Side-chain swaps in an antibody Fv modelled against a Fusobacterium META domain-containing protein

The surface covered by the antibody consisted of strands bearing exposed aromatic side chains, flanked by a methionine-rich loop and punctuated by arginines. It belonged to a META domain-containing protein from Fusobacterium, and the sequence used may represent a single domain. All structures and outcomes here were computed, with each verdict resting on a model's assessment of the interface and none on an experiment.

Target sequence: MYKKIATFLAVGTLLVGCSSIGSGKNNIKNIEKQEFLLTNKYKDANITIAFEGDKVYGFSGVNRYFGGAKIDGDNIEVLNVASTMMAGPEDRMQAESGYIKLLNEADKIEVKNDSIILLTKDNEKLIFEKK

Starting Fv: VH: DVQLQESGPSLVKPSQTLSLTCSVTGDSITSDKWSWIRKFPGNRLEYMGYVDYEGYPDYNPSLKSRISITRDTSKNQYYLDLNSVTTEDTATYYCANDPFEYWGQGTLVTVSA VL: DIVLTQSPATLSVTPGNSVSLSCRASQSVNFFLHWYQQKSHESPRLLIKYASTLESGIPSRFSGSGSGTDFTLSINSVETEDFGMYFCQQLISAPFTFGGGTKLEIK

Here is the predicted structure of the unmutated complex.
Amino acid sequence: MYKKIATFLAVGTLLVGCSSIGSGKNNIKNIEKQEFLLTNKYKDANITIAFEGDKVYGFSGVNRYFGGAKIDGDNIEVLNVASTMMAGPEDRMQAESGYIKLLNEADKIEVKNDSIILLTKDNEKLIFEKK
Amino acid sequence: DVQLQESGPSLVKPSQTLSLTCSVTGDSITSDKWSWIRKFPGNRLEYMGYVDYEGYPDYNPSLKSRISITRDTSKNQYYLDLNSVTTEDTATYYCANDPFEYWGQGTLVTVSA
Amino acid sequence: DIVLTQSPATLSVTPGNSVSLSCRASQSVNFFLHWYQQKSHESPRLLIKYASTLESGIPSRFSGSGSGTDFTLSINSVETEDFGMYFCQQLISAPFTFGGGTKLEIK
Repeated sequence: MYKKIATFLAVGTLLVGCSSIGSGKNNIKNIEKQEFLLTNKYKDANITIAFEGDKVYGFSGVNRYFGGAKIDGDNIEVLNVASTMMAGPEDRMQAESGYIKLLNEADKIEVKNDSIILLTKDNEKLIFEKK
Repeated sequence: DVQLQESGPSLVKPSQTLSLTCSVTGDSITSDKWSWIRKFPGNRLEYMGYVDYEGYPDYNPSLKSRISITRDTSKNQYYLDLNSVTTEDTATYYCANDPFEYWGQGTLVTVSA
Repeated sequence: DIVLTQSPATLSVTPGNSVSLSCRASQSVNFFLHWYQQKSHESPRLLIKYASTLESGIPSRFSGSGSGTDFTLSINSVETEDFGMYFCQQLISAPFTFGGGTKLEIK
């Protein structure tokens, strides 16, 4: 019984969120220039995010977007997002509008090797996974 | 790695249809937009159009009446058909993704009688 | 269509010197302007995306600046492998037009 619990702890799922090893520090360098796919919302719209220095960019469903990102610890502020001027199917335009709204409301960021989680001020989550 | 490779004839006669294939490996063609670009002998690049992740095309208005871009998701390929070609369509033809990060090697197509 | 005008058409430079290449758009493209290098018998190679963001694997001697209608590609301390054609492209709206190019050649 207890050895199975110890093996379960070695999987590391509980340690990722509250480890005494000092995990949970956001390391933007590990995700620089890599595209991550949004998986928990608007999944049919192929929405992506990438970070590079103080910049954020990607595909928002119809258009490409580009903006500023200030990241300090687990805090993020997205600034001055601009988009290309393309039209697309209505369901993708709606997904894009919804995504850009949430992106602009981002407040907290958690960076892992294979995922990025943004949390808005209203506690909406955007979960991105490595492509 | 995403890789793109153009294939098709190197010589087409005037008034015929130019048909090219782009084969994509390393990614699904349903996950991106896929474009055709050509380079004329004077080093001028021209965006021709794309097919999107749902199969809908967008065309340069300058080619609108002559161009068709389609895809076959089962083969992971997309295609260019350019109708009623003239010698002015002689160019190197490239396929590329959006936002033009990955390019094929290009294929020279000569339009000549 | 958005017209991109590149200047100069040809630029002769001795390796080790620095150069700047200009791209001017007929209307605002915001930051949605990319720069490409194309050497003889090669496909275009993306250098700079979104006006100023250096593409992965591109040497840091390349840089881009500008927004709106006026853009500059700078090459600090040109190396012999940098000679070839340079193109700008706007991506704000279709058709995604290219500039006429600048040929960078050895002096």

Numbering runs sequentially along each chain and follows no antibody scheme. Binder residues carry the prefix VH or VL, and all others belong to the target. In the starting model, VL lay across Y57, F66 and the loop from A82 to M86, while VH met F59, R64 and R92 and shared M86 with VL. Each step altered the best design so far, called the incumbent, and was compared with it.

In step 1, VH Y50->L ranked worse. The tyrosine, in CDR-H2, had rested against target M86, whereas the leucine found no lasting partner. Nearby, VH Y53 exchanged its packing on R92 for packing on N46. Methionine associates well with aromatic rings, and the shorter leucine probably could not reach it. The starting design remained the incumbent.

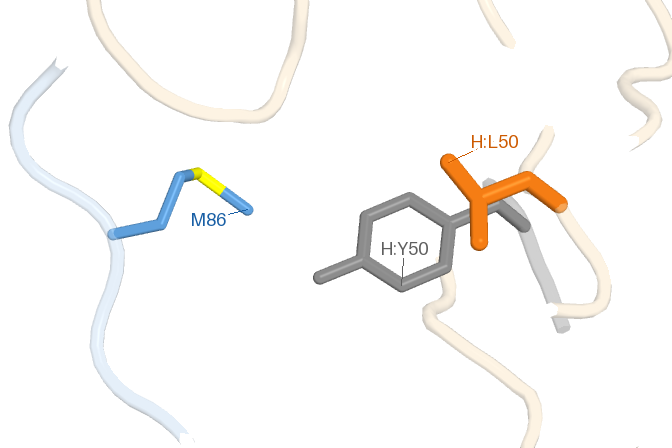
VH Y50->L beside target M86, with the old side chain in gray, the new one in orange and target residues in blue. Each close-up shows one of several predicted models, with close polar atoms joined by dashes; a bond that most other predictions lack is treated as absent in the text.

Step 2, VL F32->M, was predicted to destabilize the complex severely and was discarded. This CDR-L1 phenylalanine had nestled among Y65, F66, A82, S83 and T84, bridging a strand and the adjoining loop. With methionine, the model could no longer place the binder reliably, so no new contacts could be assigned. The site apparently needed a flat, rigid ring for which a flexible hydrophobic chain was no substitute.

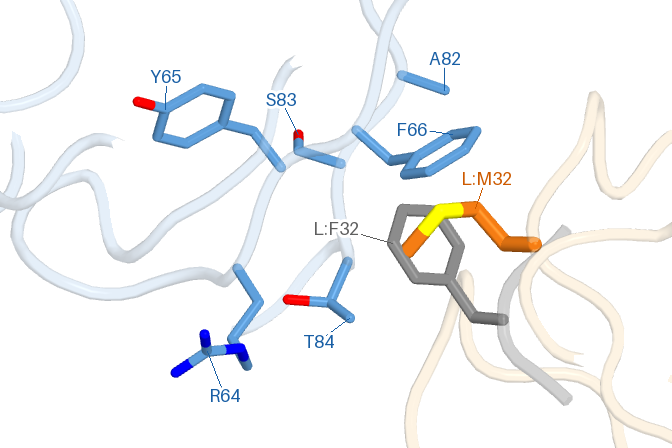
VL F32->M with target R64, Y65, F66, A82, S83 and T84.

Step 3 combined VH Y53->F/VL I92->Y, and the pair ranked better, becoming the incumbent. In CDR-H2, VH Y53 had packed against F59 and R92 and hydrogen-bonded to R92 and the G61 backbone. Phenylalanine gave up those bonds, kept the packing and added N46. In CDR-L3, VL Y92 preserved the isoleucine's packing and main-chain hydrogen bond with M85 while also covering T84. VH K33 lost its bond to the V62 backbone. Broader packing may have outweighed the lost polar contacts, although this step could not divide the credit between the swaps.

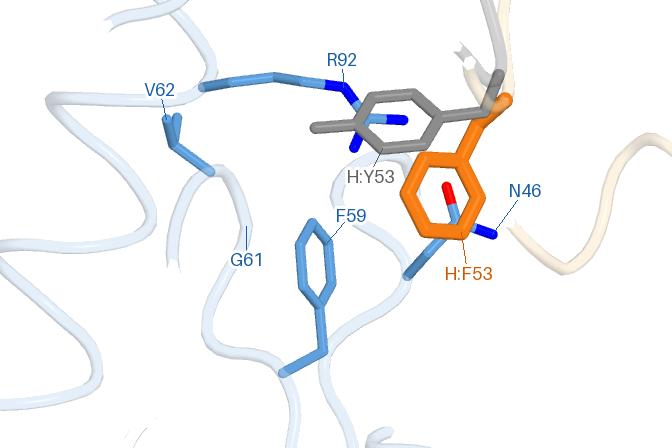
VH Y53->F with target N46, F59, G61, V62 and R92.

In step 4, VH E54->Q left the ranking essentially unchanged and was not kept. The CDR-H2 glutamate's salt bridge with target R92 became a hydrogen bond from glutamine, and VH F53 ceased to pack on that arginine. A neutral polar partner for R92 thus seemed to serve about as well as a charged one.

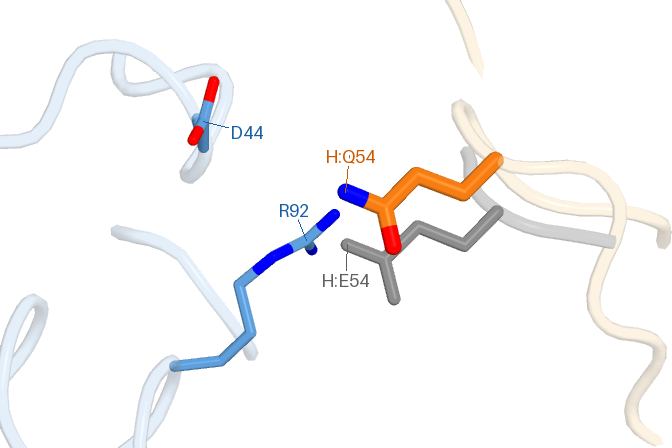
VH E54->Q near target D44 and R92.

Predicted affinity decreased in step 5, with VL N30->L/VL L54->S, and the incumbent stood. VL N30 in CDR-L1 had only grazed A82, and leucine brushed A82 and S83. In CDR-L2, VL residue 54 stayed at the fringe of target K33 and E52 as either leucine or serine. VH K33 gained packing on F59. These marginal contacts did not explain the decline, and neither swap could be blamed individually.

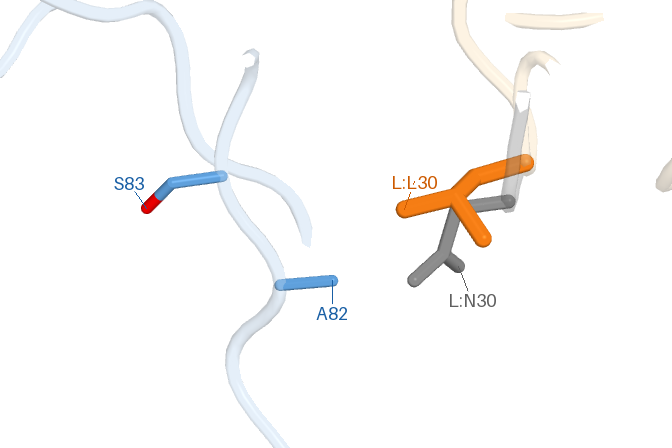
VL N30->L near target A82 and S83.

Step 6, the reversion VH F53->Y, was inferior by the score, so phenylalanine stayed. Both rings packed against N46, F59 and R92, but the restored tyrosine did not recover the hydrogen bonds seen in the starting model. A hydroxyl brought into an interface without a partner loses favorable contact with water, which may account for the penalty. This comparison isolated a preference for phenylalanine, at least with VL Y92 present.

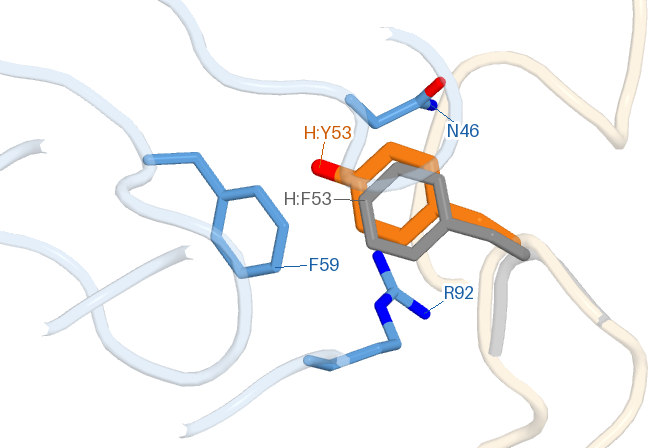
VH F53->Y among target N46, F59 and R92.

The design from step 7, VL Y50->F, was expected to be a weaker binder and was set aside. Either ring at this CDR-L2 position lay against Y57 and F66, and the only new contact was VH K33 packing on F59. The hydroxyl evidently mattered, but the contacts did not reveal why, since it had no identified hydrogen bond to the target.

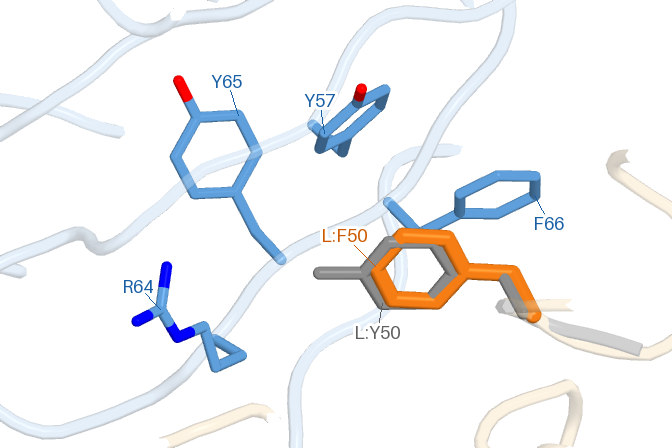
VL Y50->F with target Y57, R64, Y65 and F66.

Step 8 placed a smaller residue at the same site, VL Y50->T, which ranked worse and was also dropped. Threonine retained F66 but lost Y57. Although VH K33 again gained F59, packing disappeared between VH P99 and R64, VL F32 and Y65, and VL T53 and E52. The large ring may therefore have helped to seat its neighbors. Since neither a ring alone nor a hydroxyl alone matched tyrosine, the position appeared to need both.

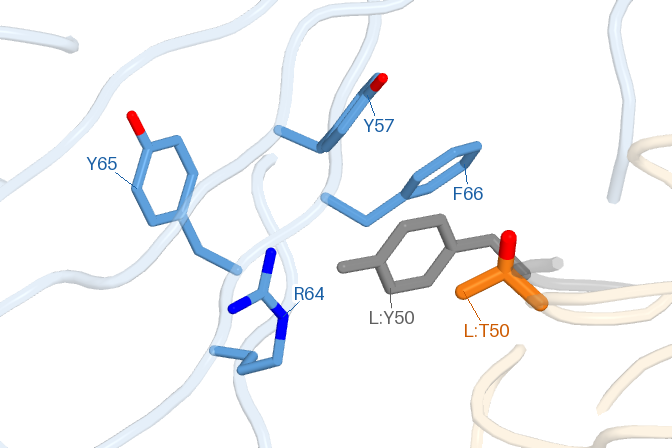
VL Y50->T with target Y57, R64, Y65 and F66.

In step 9, VH F53->L was predicted to destabilize the complex, leaving the incumbent in place. Leucine touched N46, F59 and R92 just as phenylalanine had, and VH K33 regained its bond to the V62 backbone. The difference presumably lay in the quality of packing, because a flat ring can lie against an aromatic or guanidinium group more closely than a branched chain. Together with the tyrosine result, this suggested a site suited to a nonpolar aromatic.

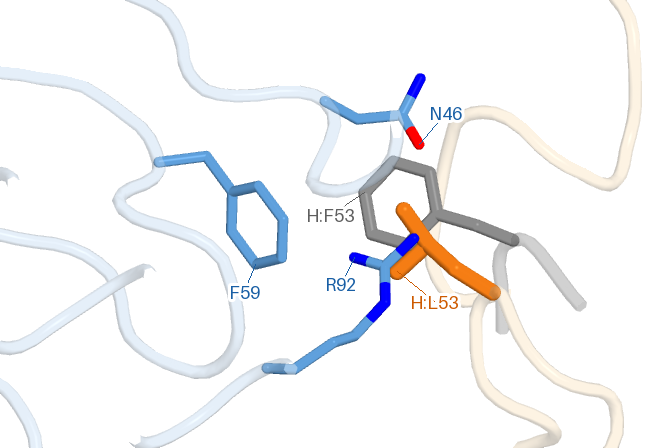
VH F53->L among target N46, F59 and R92.

Step 10, VH E54->G, made no appreciable difference to the score, and glutamate was retained. The salt bridge to R92 dwindled to a glancing contact, while VH Y56 came to pack on that arginine and VH K33 on F59. These gains may have compensated, but the similar result with glutamine implied that the salt bridge contributed little overall.

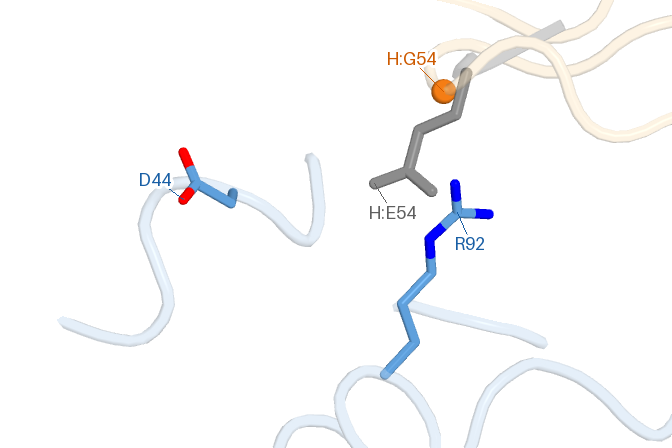
VH E54->G near target D44 and R92.

With VL A94->S in step 11, predicted affinity increased, and this design became the incumbent. Alanine and serine at this CDR-L3 position both packed against M86, and no new hydrogen bond to the target appeared. The contacts left the gain unexplained, though an effect on the loop's own conformation was possible.

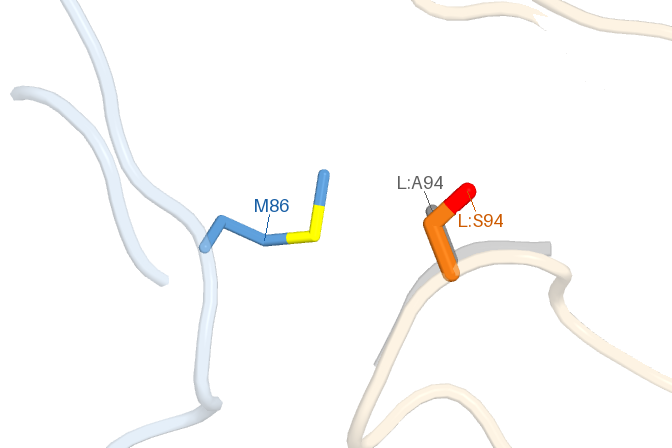
VL A94->S beside target M86.

Step 12 paired VH K33->R/VL F31->V and proved superior by the score, so both swaps were carried forward. In the incumbent, the CDR-H1 lysine had packed on F59. Arginine instead hydrogen-bonded to the V62 backbone, despite bringing its positive charge close to target R64. In CDR-L1, valine maintained the phenylalanine's contact with F66 using a much smaller side chain. A guanidinium group is well suited to bonding with backbone carbonyls, but neither swap was tested alone and the source of the gain remained uncertain.

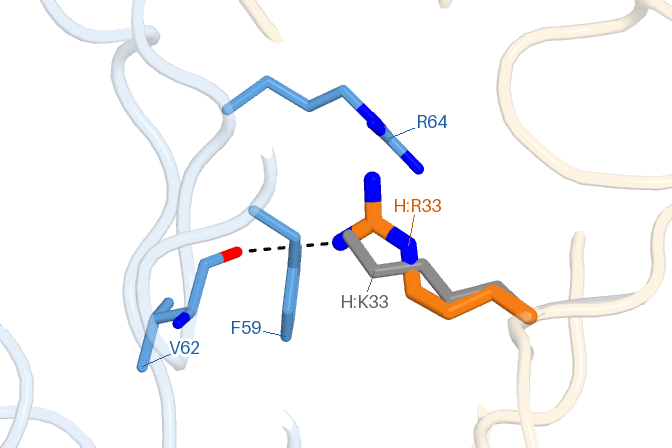
VH K33->R with target F59, V62 and R64.

In step 13, VL S94->G ranked about level with the incumbent, which kept its serine. Removing the side chain reduced the packing on M86 to a faint touch. That contact therefore seemed dispensable, and the earlier advantage of serine over alanine was hard to attribute to its hydroxyl alone.

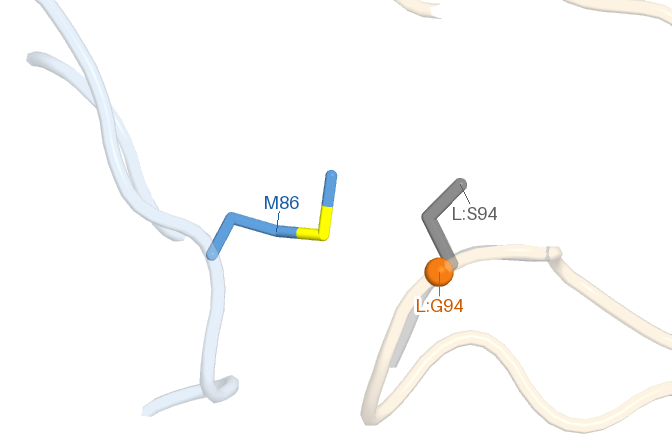
VL S94->G beside target M86.

Step 14, VL T53->L, was predicted to stabilize the complex and supplied the next incumbent. The CDR-L2 threonine had packed only against E52, whereas leucine reached Y57 and F66 as well. The longer, nonpolar side chain probably covered more of the exposed aromatic patch on which VL Y50 already rested.

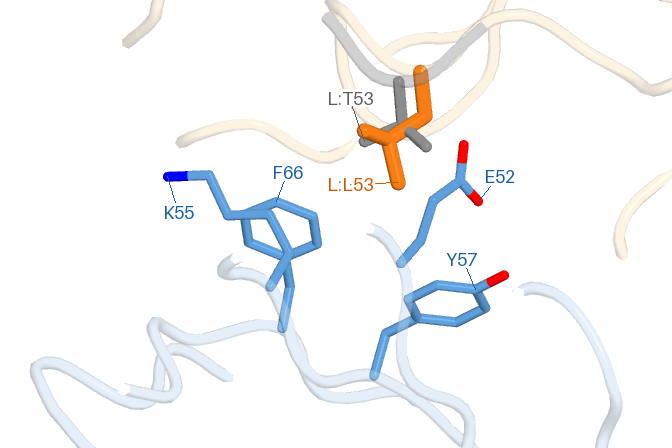
VL T53->L with target E52, K55, Y57 and F66.

Step 15, VL L53->I/VL F96->M, left predicted affinity about the same and was not adopted. Isoleucine reproduced the leucine's contacts with E52, Y57 and F66. In CDR-L3, methionine scarcely reached M86, against which the phenylalanine had packed, while VL Y50 and VL L91 gained packing on R64. The pair was tolerated, although a loss from one swap could have masked a gain from the other.

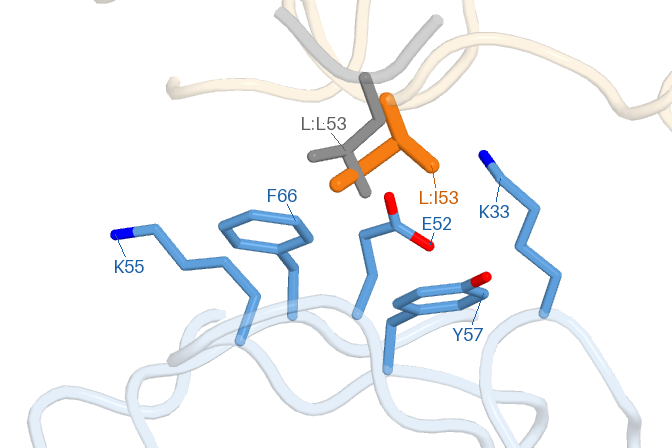
VL L53->I with target K33, E52, K55, Y57 and F66.

In step 16, VL Y92->F was comparable by the score, and tyrosine was kept. Both rings packed on T84 and M85, and the main-chain hydrogen bond with M85 persisted. The hydroxyl appeared unnecessary here, in contrast to that of VL Y50.

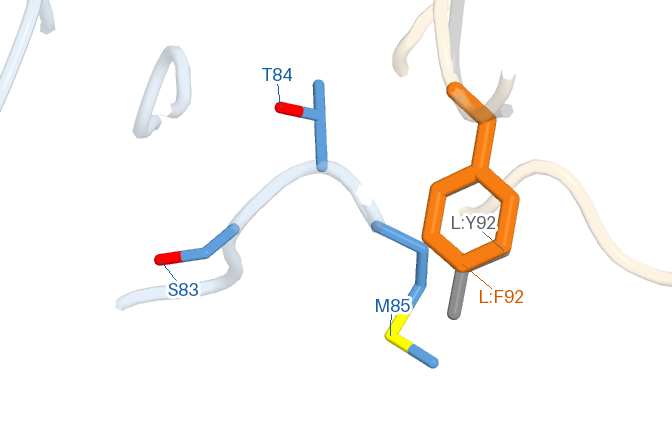
VL Y92->F with target S83, T84 and M85.

The best design overall was that of step 14, which carried VH K33->R/VH Y53->F/VL F31->V/VL T53->L/VL I92->Y/VL A94->S. It ranked far better than the start, and its interface was modelled with confidence.

Final Fv: VH: DVQLQESGPSLVKPSQTLSLTCSVTGDSITSDRWSWIRKFPGNRLEYMGYVDFEGYPDYNPSLKSRISITRDTSKNQYYLDLNSVTTEDTATYYCANDPFEYWGQGTLVTVSA VL: DIVLTQSPATLSVTPGNSVSLSCRASQSVNVFLHWYQQKSHESPRLLIKYASLLESGIPSRFSGSGSGTDFTLSINSVETEDFGMYFCQQLYSSPFTFGGGTKLEIK

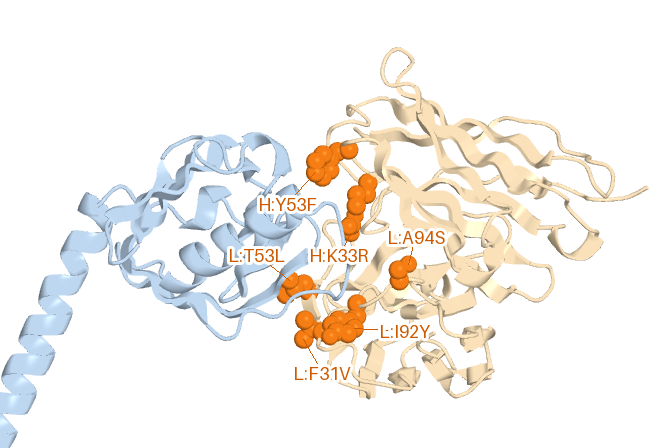
The final complex, with the target in pale blue, the binder in pale orange and side chains that differ from the start as orange spheres.

Overall, the predictions favored a binder that covered this target with well-fitted rings and nonpolar side chains. They called for phenylalanine at VL 32 between the Y65 strand and the A82 loop, tyrosine at VL 50 with a leucine-like residue at VL 53 over Y57 and F66, tyrosine at VH 50 against M86, and phenylalanine at VH 53 between F59 and R92. Either tyrosine or phenylalanine suited VL 92, whose backbone bonded to M85, and serine or glycine suited VL 94. Arginine at VH 33 and valine at VL 31 were supported only as a pair.

In the final model, VH D32 and VH D98 formed salt bridges with R64, and VH D52 and VH E54 with R92, but the only one of these acids tested, VH E54, was replaceable. The changes to avoid, by these predictions, were nonaromatic replacements at VH 50, VH 53, VL 50 and above all VL 32, adding a hydroxyl at VH 53, removing the one at VL 50, and combining leucine at VL 30 with serine at VL 54.